The target is a PRD domain-containing protein from Faecalibaculum rodentium.

Target sequence: MLLWLKYTKYYIFNSATDRRKYMDRFQILLESGVIGQGTWEKTETVRTMLEQQLAPGDTLEMLLIHYAMALERQRRQEEIPALEAAVISEVMQDPRYQAASQLLSRIETETQCSFPVPEQQYLLVHLVNLMPA

Starting minibinder sequence: GPEDRLRVERKTARFTASSGLELPLDLILVSRAGELNVFVSIAGEYFEQNEDLSPEELEEYEEEVVYELVEAIREMARERGYELENVIVEVHN

Structure prediction before any mutation:
């Protein structure tokens, strides 16, 4: 039976692609209480780190939203189901996987966090898609 | 000024997709100076009602329903005189 709906997804729609508007989005999430101050600061650290080698854009914003919400779930002690084995197998076979995995490790080290396996899997999907071919 | 203050409204609503699927929504509406930002949370279990669809078909179905929802939010914003800035839709399990 189908299990793909057992994982958390985000869809993002906006009126602009300006990098300034992306930063305004996170400020609004902070001011509205969707994310906390610590989460906002860590997310901005990740943004700065990733923009050293990756272009701004919708794919980066998707990663950052997922990163921020993963931190909030961790704070609330909320768990999500792991990705389907077939999905993870496909990610691990991507030639970009090693670079994405190293980048995830740097993110966790730089922001002093340790995500549970399901959250790491979601982040790896986004990171693989961000890496240049 | 008072128009610069951020207003946050947390509420629940129901959305009926064109397919007839009914979704309970958890909404956070954030407005300031005529701009609106919307955060929506949906329990993903509601999309599992169609057991005959392939994984690809279910993903497409979910995406289509989310697009319909966002269009309904755009219309609501227009009717209320807001400029809609961001919509973030979380589908969780």
């Amino acid at each position: 039976m189908l299990l793909w709906l057992k994982y958390t997804k985000y869809y993002i729609f906006n009126s602009a692609t300006d990098r300034r508007k992306y930063m305004d989005r996170f400020q609004i999430l902070l001011e509205s209480g969707v994310i906390g101050q610590g989460t906002w600061e860590k997310t901005e650290t990740v943004r700065t780190m990733l923009e050293q080698q990756l272009a701004p854009g919708d794919t980066l914003e998707m990663l950052l939203i997922h990163y921020a919400m993963a931190l909030e779930r961790q704070r609330r002690q909320e768990e999500i189901p792991a990705l389907e084995a077939a999905v993870i197998s496909e990610v691990m076979q991507d030639p970009r996987y090693q670079a994405a995995s190293q980048l995830l490790s740097r993110i966790e080290t730089e922001t002093q966090c340790s995500f549970p396996v399901p959250e790491q899997q979601y982040l790896l999907v986004h990171l693989v898609n961000l890496m240049p071919a | 000024g008072p128009e610069d203050r951020l207003r946050v409204e947390r509420k629940t609503a129901r959305f009926t997709a064109s397919s007839g699927l009914e979704l309970p929504l958890d909404l956070i509406l954030v407005s300031r100076a005529g701009e609106l930002n919307v955060f929506v949370s949906i329990a993903g279990e509601y999309f599992e009602q169609n057991e005959d669809l392939s994984p690809e078909e279910l993903e497409e179905y979910e995406e289509e329903v989310v697009y319909e929802l966002v269009e309904a939010i755009r219309e609501m914003a227009r009717e209320r005189g807001y400029e809609l800035e961001n919509v973030i839709v979380e589908v969780h399990n």

Every structure and outcome here is a computed prediction, and none comes from a binding experiment.

Trial 1 made the swap F39Y in the binder's third strand, and the result was inferior to the starting design by the score. Phenylalanine and tyrosine both packed against the target's Val34 and Met69. The contacts did not explain the loss, though a hydroxyl may be unwelcome beside such nonpolar partners.

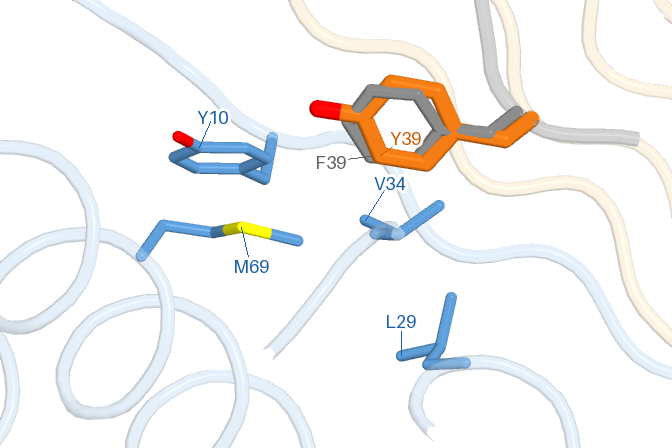
F39Y is shown with the old side chain in gray, the new one in orange, and the target's Tyr10, Leu29, Val34 and Met69 in blue. These views use one predicted model apiece and draw its polar contacts as dashes; the discussion ignores those that don't recur across predictions.

In trial 2, E90D on the binder's fourth strand was far inferior. Glu90 had lain against the target's Tyr10 and hydrogen-bonded to it, whereas the variant could not be placed on the target with confidence. Aspartate keeps the charge but is one carbon shorter, so reach probably mattered.

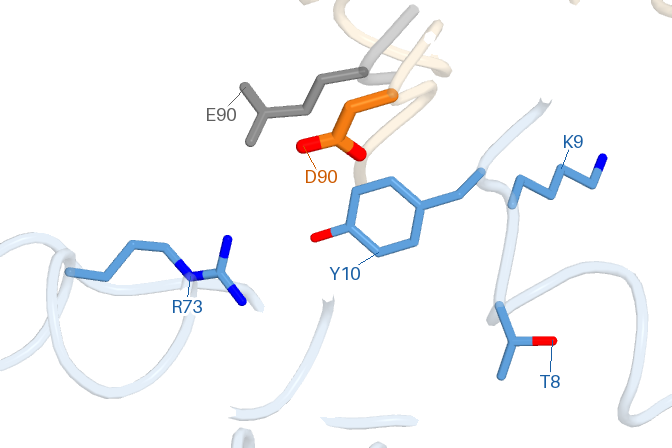
E90D is shown near the target's Thr8, Lys9, Tyr10 and Arg73.

Trial 3 put R74F into the binder's helix and came out far inferior. Arg74 had only grazed the target's Phe13. An aromatic neighbor might seem a natural match for that ring, but no reliable binding arrangement was predicted. So faint an original contact left the cause unclear.

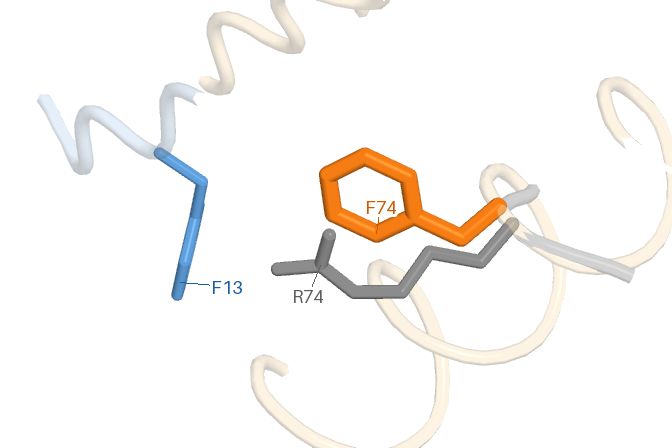
R74F is shown by the target's Phe13, with the variant laid onto the earlier design's pose.

The swap in trial 4 was R10Q, on the binder's first strand, and the score rated it far inferior. Arg10 had donated a hydrogen bond to the backbone of the target's Ser32. Glutamine can also donate, but it is shorter and uncharged, and the variant's placement became uncertain.

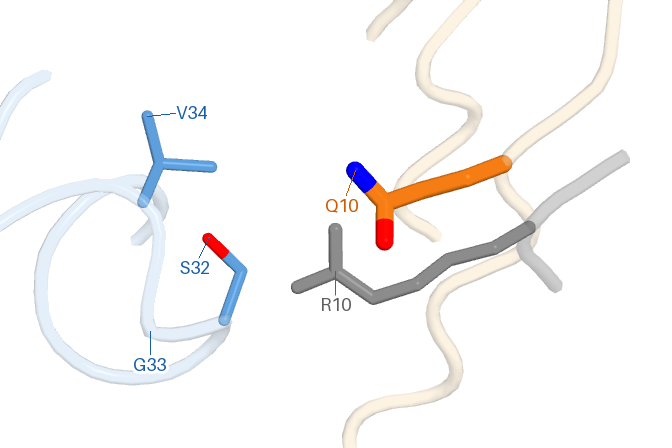
R10Q is shown with the target's Ser32, Gly33 and Val34.

For trial 5, L58A in the binder's helix gave an inferior design. Leu58 had brushed the target's Leu5, and alanine kept no lasting contact. The leucine may have supplied a little nonpolar cover or supported the binder's own fold.

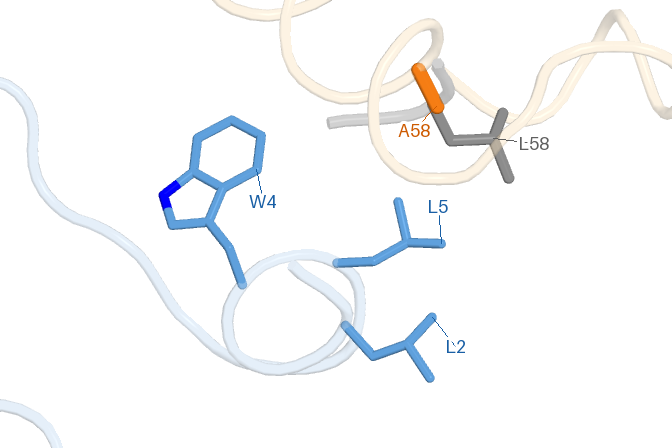
L58A is shown near the target's Leu2, Trp4 and Leu5.

Trial 6 combined I88L, E90T and H92L along the binder's fourth strand, and together they were far inferior. Ile88 had packed against the target's Arg25 and Leu29, Glu90 had engaged its Tyr10, and His92 had just touched its Thr8. The variant found no dependable position on the target, and the blame could not be divided among the swaps.

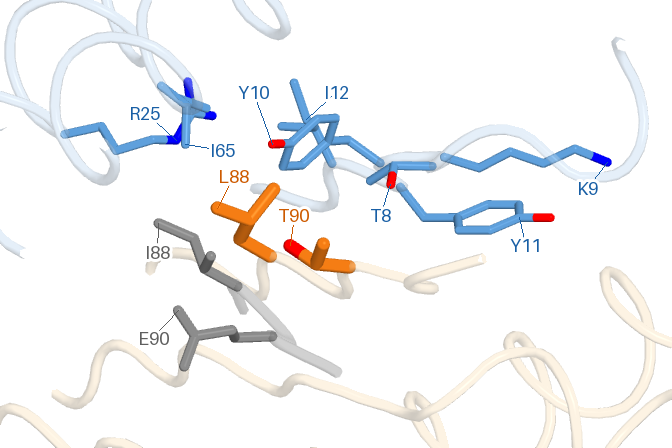
I88L and E90T are shown among the target's Thr8, Lys9, Tyr10, Tyr11, Ile12, Arg25 and Ile65.

Trial 7 tested I28Y on the binder's second strand, which proved inferior. Tyrosine turned a glancing contact with the target's Val34 into real packing, and the binder's Glu48 gained a salt bridge to the target's Lys6. However, the binder's Arg10 and Asn86 lost their hydrogen bonds to the target's Ser32 and Arg25, and Val30 left the target's Ile28. The bulky ring apparently disturbed more than it added.

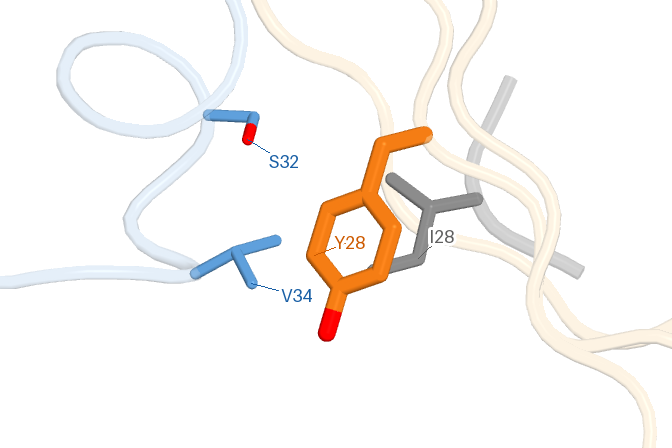
I28Y is shown beside the target's Ser32 and Val34.

In trial 8, E85R, in the loop before the binder's fourth strand, was inferior by the score. The backbone hydrogen bond to the target's Ser15 survived, but the side chain traded a salt bridge with the target's Lys21 for one with its Glu31. The binder shifted, losing the contacts of Leu6, Val8 and Arg10 with the target's Glu31 and Ser32, and Arg10 ended up near the target's like-charged Arg76. Reversing the charge seemed to pull the interface out of alignment.

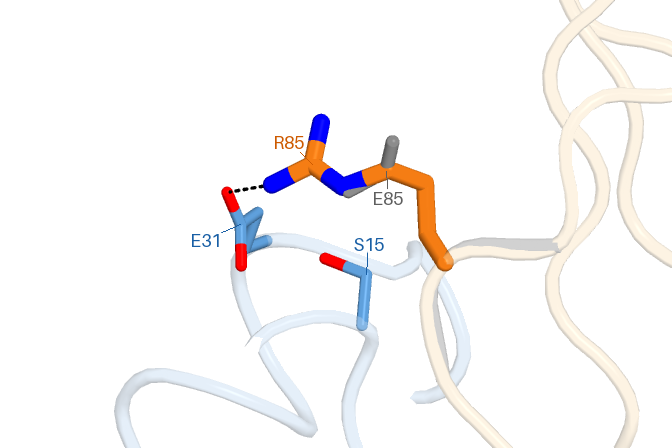
E85R is shown with the target's Ser15 and Glu31, with the old binder laid onto the new pose.

Trial 9 made N86E on the binder's fourth strand, and the design was far superior. Asn86 had offered a hydrogen bond to the target's Arg25. Glutamate formed a salt bridge with that arginine, hydrogen-bonded to the target's Asn14, and packed against its Ile12, Asn14, Lys21 and Arg25. A longer, negative side chain appeared well suited to this basic patch. The variant replaced the starting design as the best design so far.

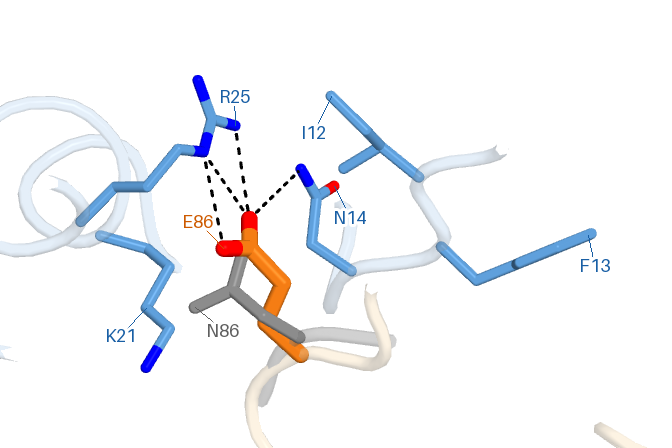
N86E is shown among the target's Ile12, Phe13, Asn14, Lys21 and Arg25.

With R10I on the binder's first strand, trial 10 was far inferior to the best design so far. Isoleucine has no side-chain donor for the backbone of the target's Ser32, and it held no stable contact. The binder's Glu86 also lost its hydrogen bond to the target's Asn14. Taken with R10Q, this suggested a need for arginine's long, charged donor.

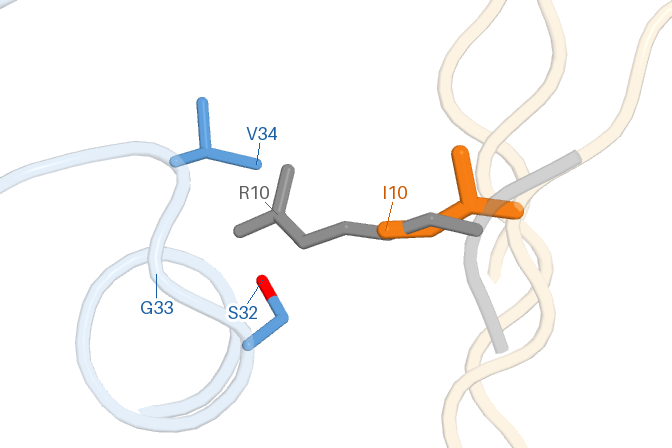
R10I is shown near the target's Ser32, Gly33 and Val34.

Trial 11 introduced V8M on the same strand, for an inferior result. Val8 had rested against the target's Ser32, which methionine scarcely reached despite its length. A compact, branched side chain probably fitted better than a flexible one.

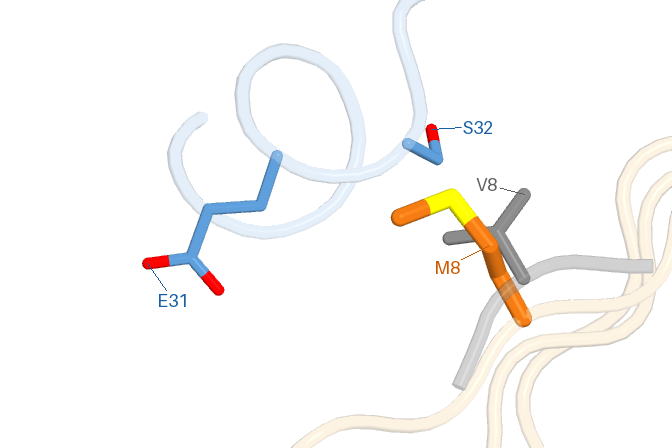
V8M is shown with the target's Glu31 and Ser32.

The score placed E90L, the fourth-strand swap of trial 12, as far inferior. Leucine still packed against the target's Tyr10 but could not hydrogen-bond to it. New contacts elsewhere, including a salt bridge from the binder's Glu59 to the target's Lys9, did not compensate. Alongside E90D, this implied that the position needed both length and a polar tip.

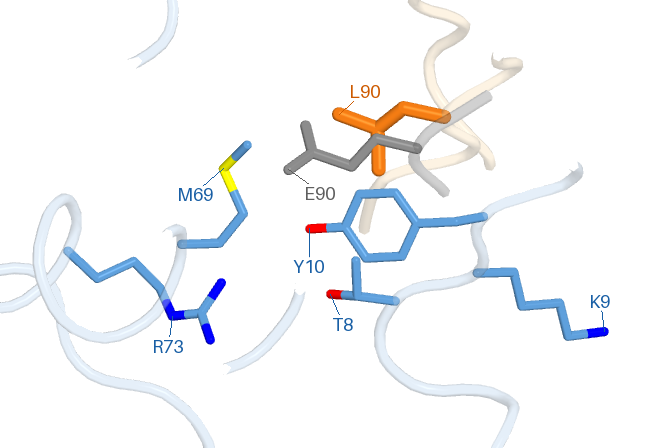
E90L is shown with the target's Thr8, Lys9, Tyr10, Met69 and Arg73.

Trial 13, E62Q in the binder's helix, was about level with the best design so far and was not kept. Glutamine preserved the hydrogen bond to the target's Tyr11 but gave up the salt bridge to its Lys9. The binder's Glu59 took over that bridge, which may explain why the lost charge cost so little.

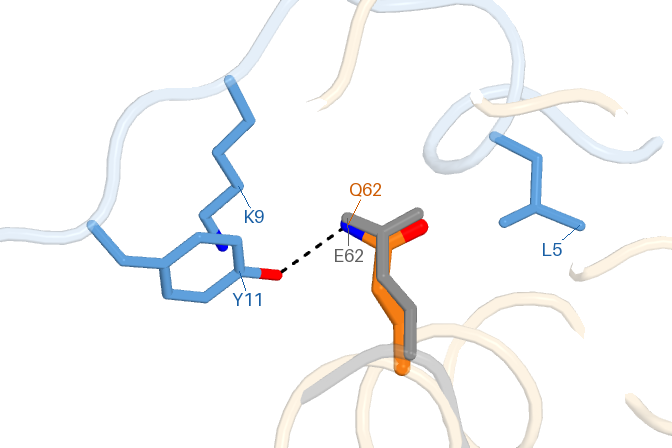
E62Q is shown near the target's Leu5, Lys9 and Tyr11.

In trial 14, V87F on the binder's fourth strand left the score essentially unchanged and was set aside. Both residues made a backbone hydrogen bond with the target's Phe13, and phenylalanine also packed against it. An extra contact did not by itself make a better design.

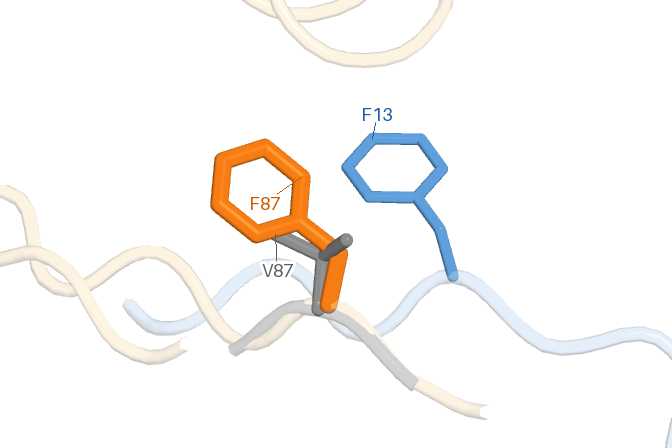
V87F is shown beside the target's Phe13.

Trial 15 joined E63D in the binder's helix with E85D and V87R at the approach to and within its fourth strand, and was far inferior. The binder settled in a different orientation. Position 63 left the target's Tyr11, positions 85 and 87 lost their backbone bonds to its Ser15 and Phe13, and Arg87 lay against its Tyr22 instead. Disrupted strand pairing was a plausible cause, but no single swap could be held responsible.

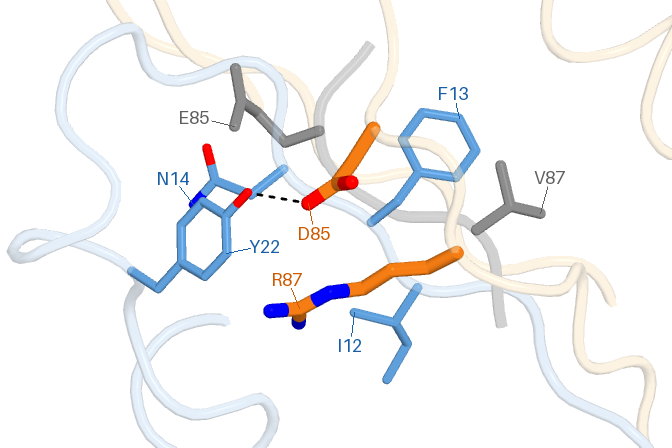
E85D and V87R are shown with the target's Ile12, Phe13, Asn14 and Tyr22, with the old binder laid onto the new pose.

A far inferior design came from I88S, on the binder's fourth strand, in trial 16. Ile88 had packed against the target's Arg25, and with serine the complex could not be modelled convincingly. Serine offers little nonpolar surface and favors strands less than isoleucine does, and either difference could have mattered.

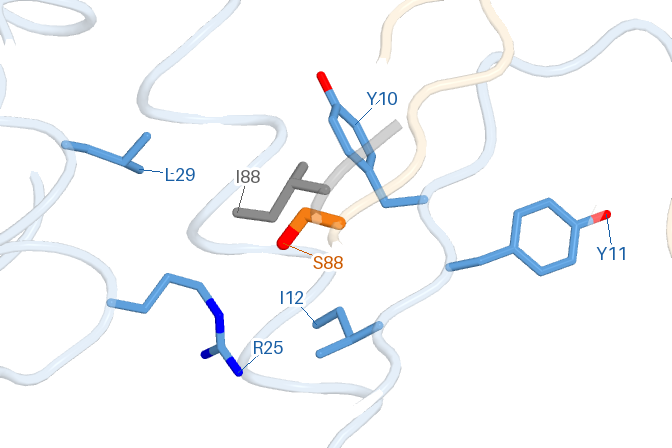
I88S is shown among the target's Tyr10, Tyr11, Ile12, Arg25 and Leu29.

Trial 17 combined I28T on the binder's second strand, E35Y on its third and E62D in its helix, and was superior by the score. Thr28 packed against the target's Val34, which isoleucine had only skimmed. Tyr35 lay against the target's Tyr22, where glutamate had made no lasting contact. Asp62 gave up the bonds to the target's Lys9 and Tyr11 and merely brushed its Leu5. The binder's Arg32 and Ala33 also met the target's Tyr22, and Glu83 formed a salt bridge with its Arg19. Covering that tyrosine may have helped, but no swap was tested alone. All three were carried forward.

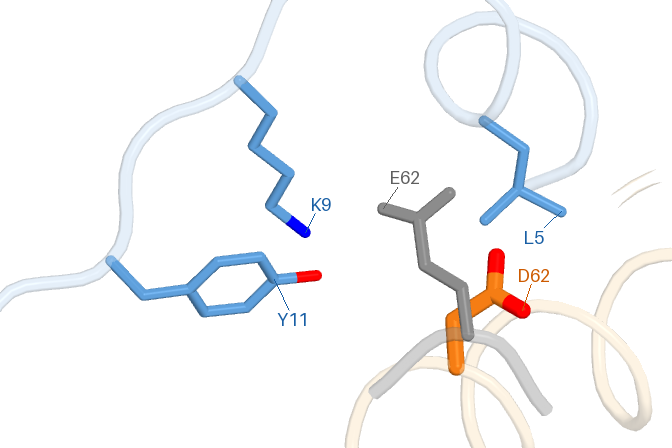
E62D is shown near the target's Leu5, Lys9 and Tyr11.

Trial 18 placed G44A in a binder loop and was superior to the best design so far. Glycine had made no persistent contact, whereas alanine packed against the target's Lys6. The binder's Phe39 and Val91 also gained packing on the target's Leu29 and Lys9, respectively. The methyl group probably added a small contact surface and may have stiffened the loop. This swap was kept.

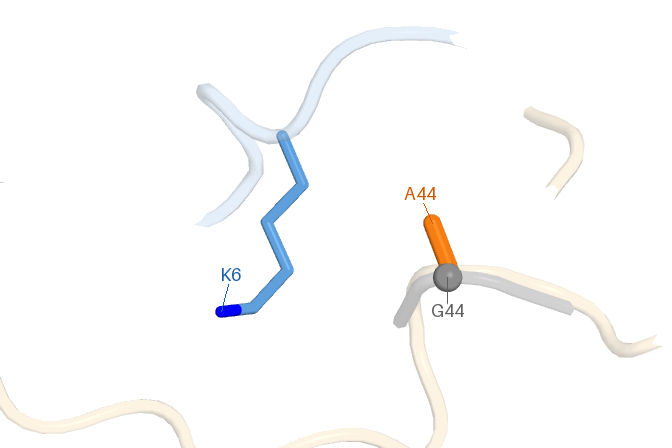
G44A is shown beside the target's Lys6.

In trial 19, E63D alone in the binder's helix scored about the same and was not adopted. Glu63 had packed against the target's Tyr11, while aspartate hydrogen-bonded to that residue and formed a salt bridge with its Lys9. The binder's Leu58 gained contact with the target's Trp4, but Val91 lost its packing on the target's Tyr11. The gains and losses seemed to cancel.

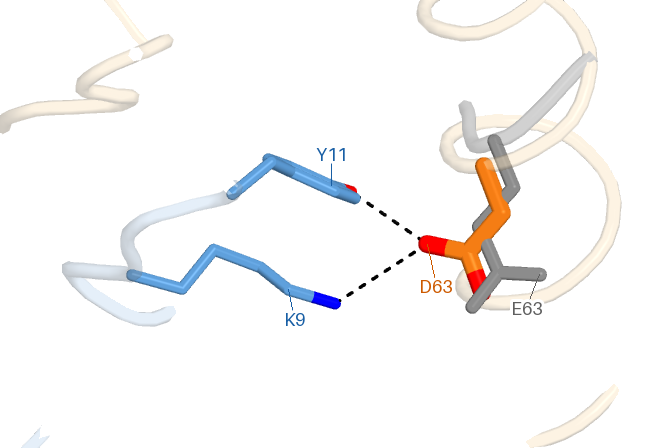
E63D is shown with the target's Lys9 and Tyr11.

The best design overall came from trial 18 and carried I28T, E35Y, G44A, E62D and N86E. It was far superior to the start by the score, and its interface was predicted with confidence.

Final sequence: GPEDRLRVERKTARFTASSGLELPLDLTLVSRAGYLNVFVSIAAEYFEQNEDLSPEELEEYDEEVVYELVEAIREMARERGYELEEVIVEVHN

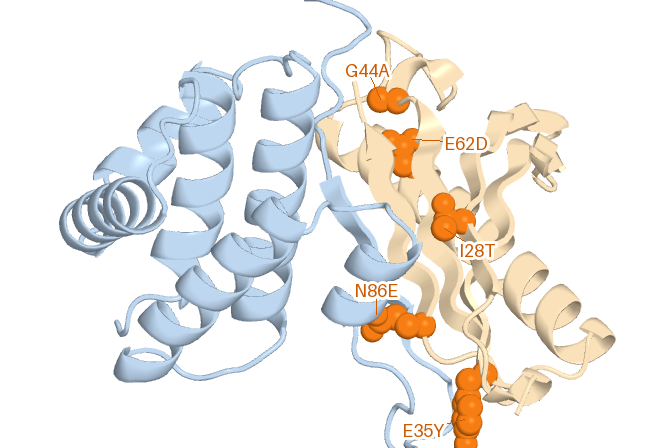
The final complex is shown with the target in pale blue, the binder in pale orange, and side chains that differ from the start as orange spheres.

The predictions favored a binder that paired its edge with a strand of the target, through backbone hydrogen bonds from positions 85, 87, 89 and 91 to the target's Ser15, Phe13, Tyr11 and Lys9. Side chains along that edge mattered greatly. Position 86 favored glutamate for the target's Lys21 and Arg25, and position 88 favored nonpolar isoleucine against that same arginine. Position 90 favored full-length glutamate for the target's Tyr10, and in the final model it also reached the target's Arg73. The binder's Val66, Tyr67 and Val70 covered the target's Tyr11 and Phe13, although they were never varied.

Beyond that strand, the predictions favored arginine at binder position 10 and compact valine at 8 for the target's Ser32, phenylalanine at 39 for its Val34, and alanine at 44 for its Lys6. Tyrosine at 35 and threonine at 28 were supported only as part of a combination, while positions 62, 63 and 87 each tolerated a conservative change. The changes to avoid were shortening Glu90 or making it nonpolar, replacing Arg10 with a shorter neutral residue, shrinking Ile88 or Leu58, reversing the charge at 85, and placing tyrosine at 28 or 39 or phenylalanine at 74.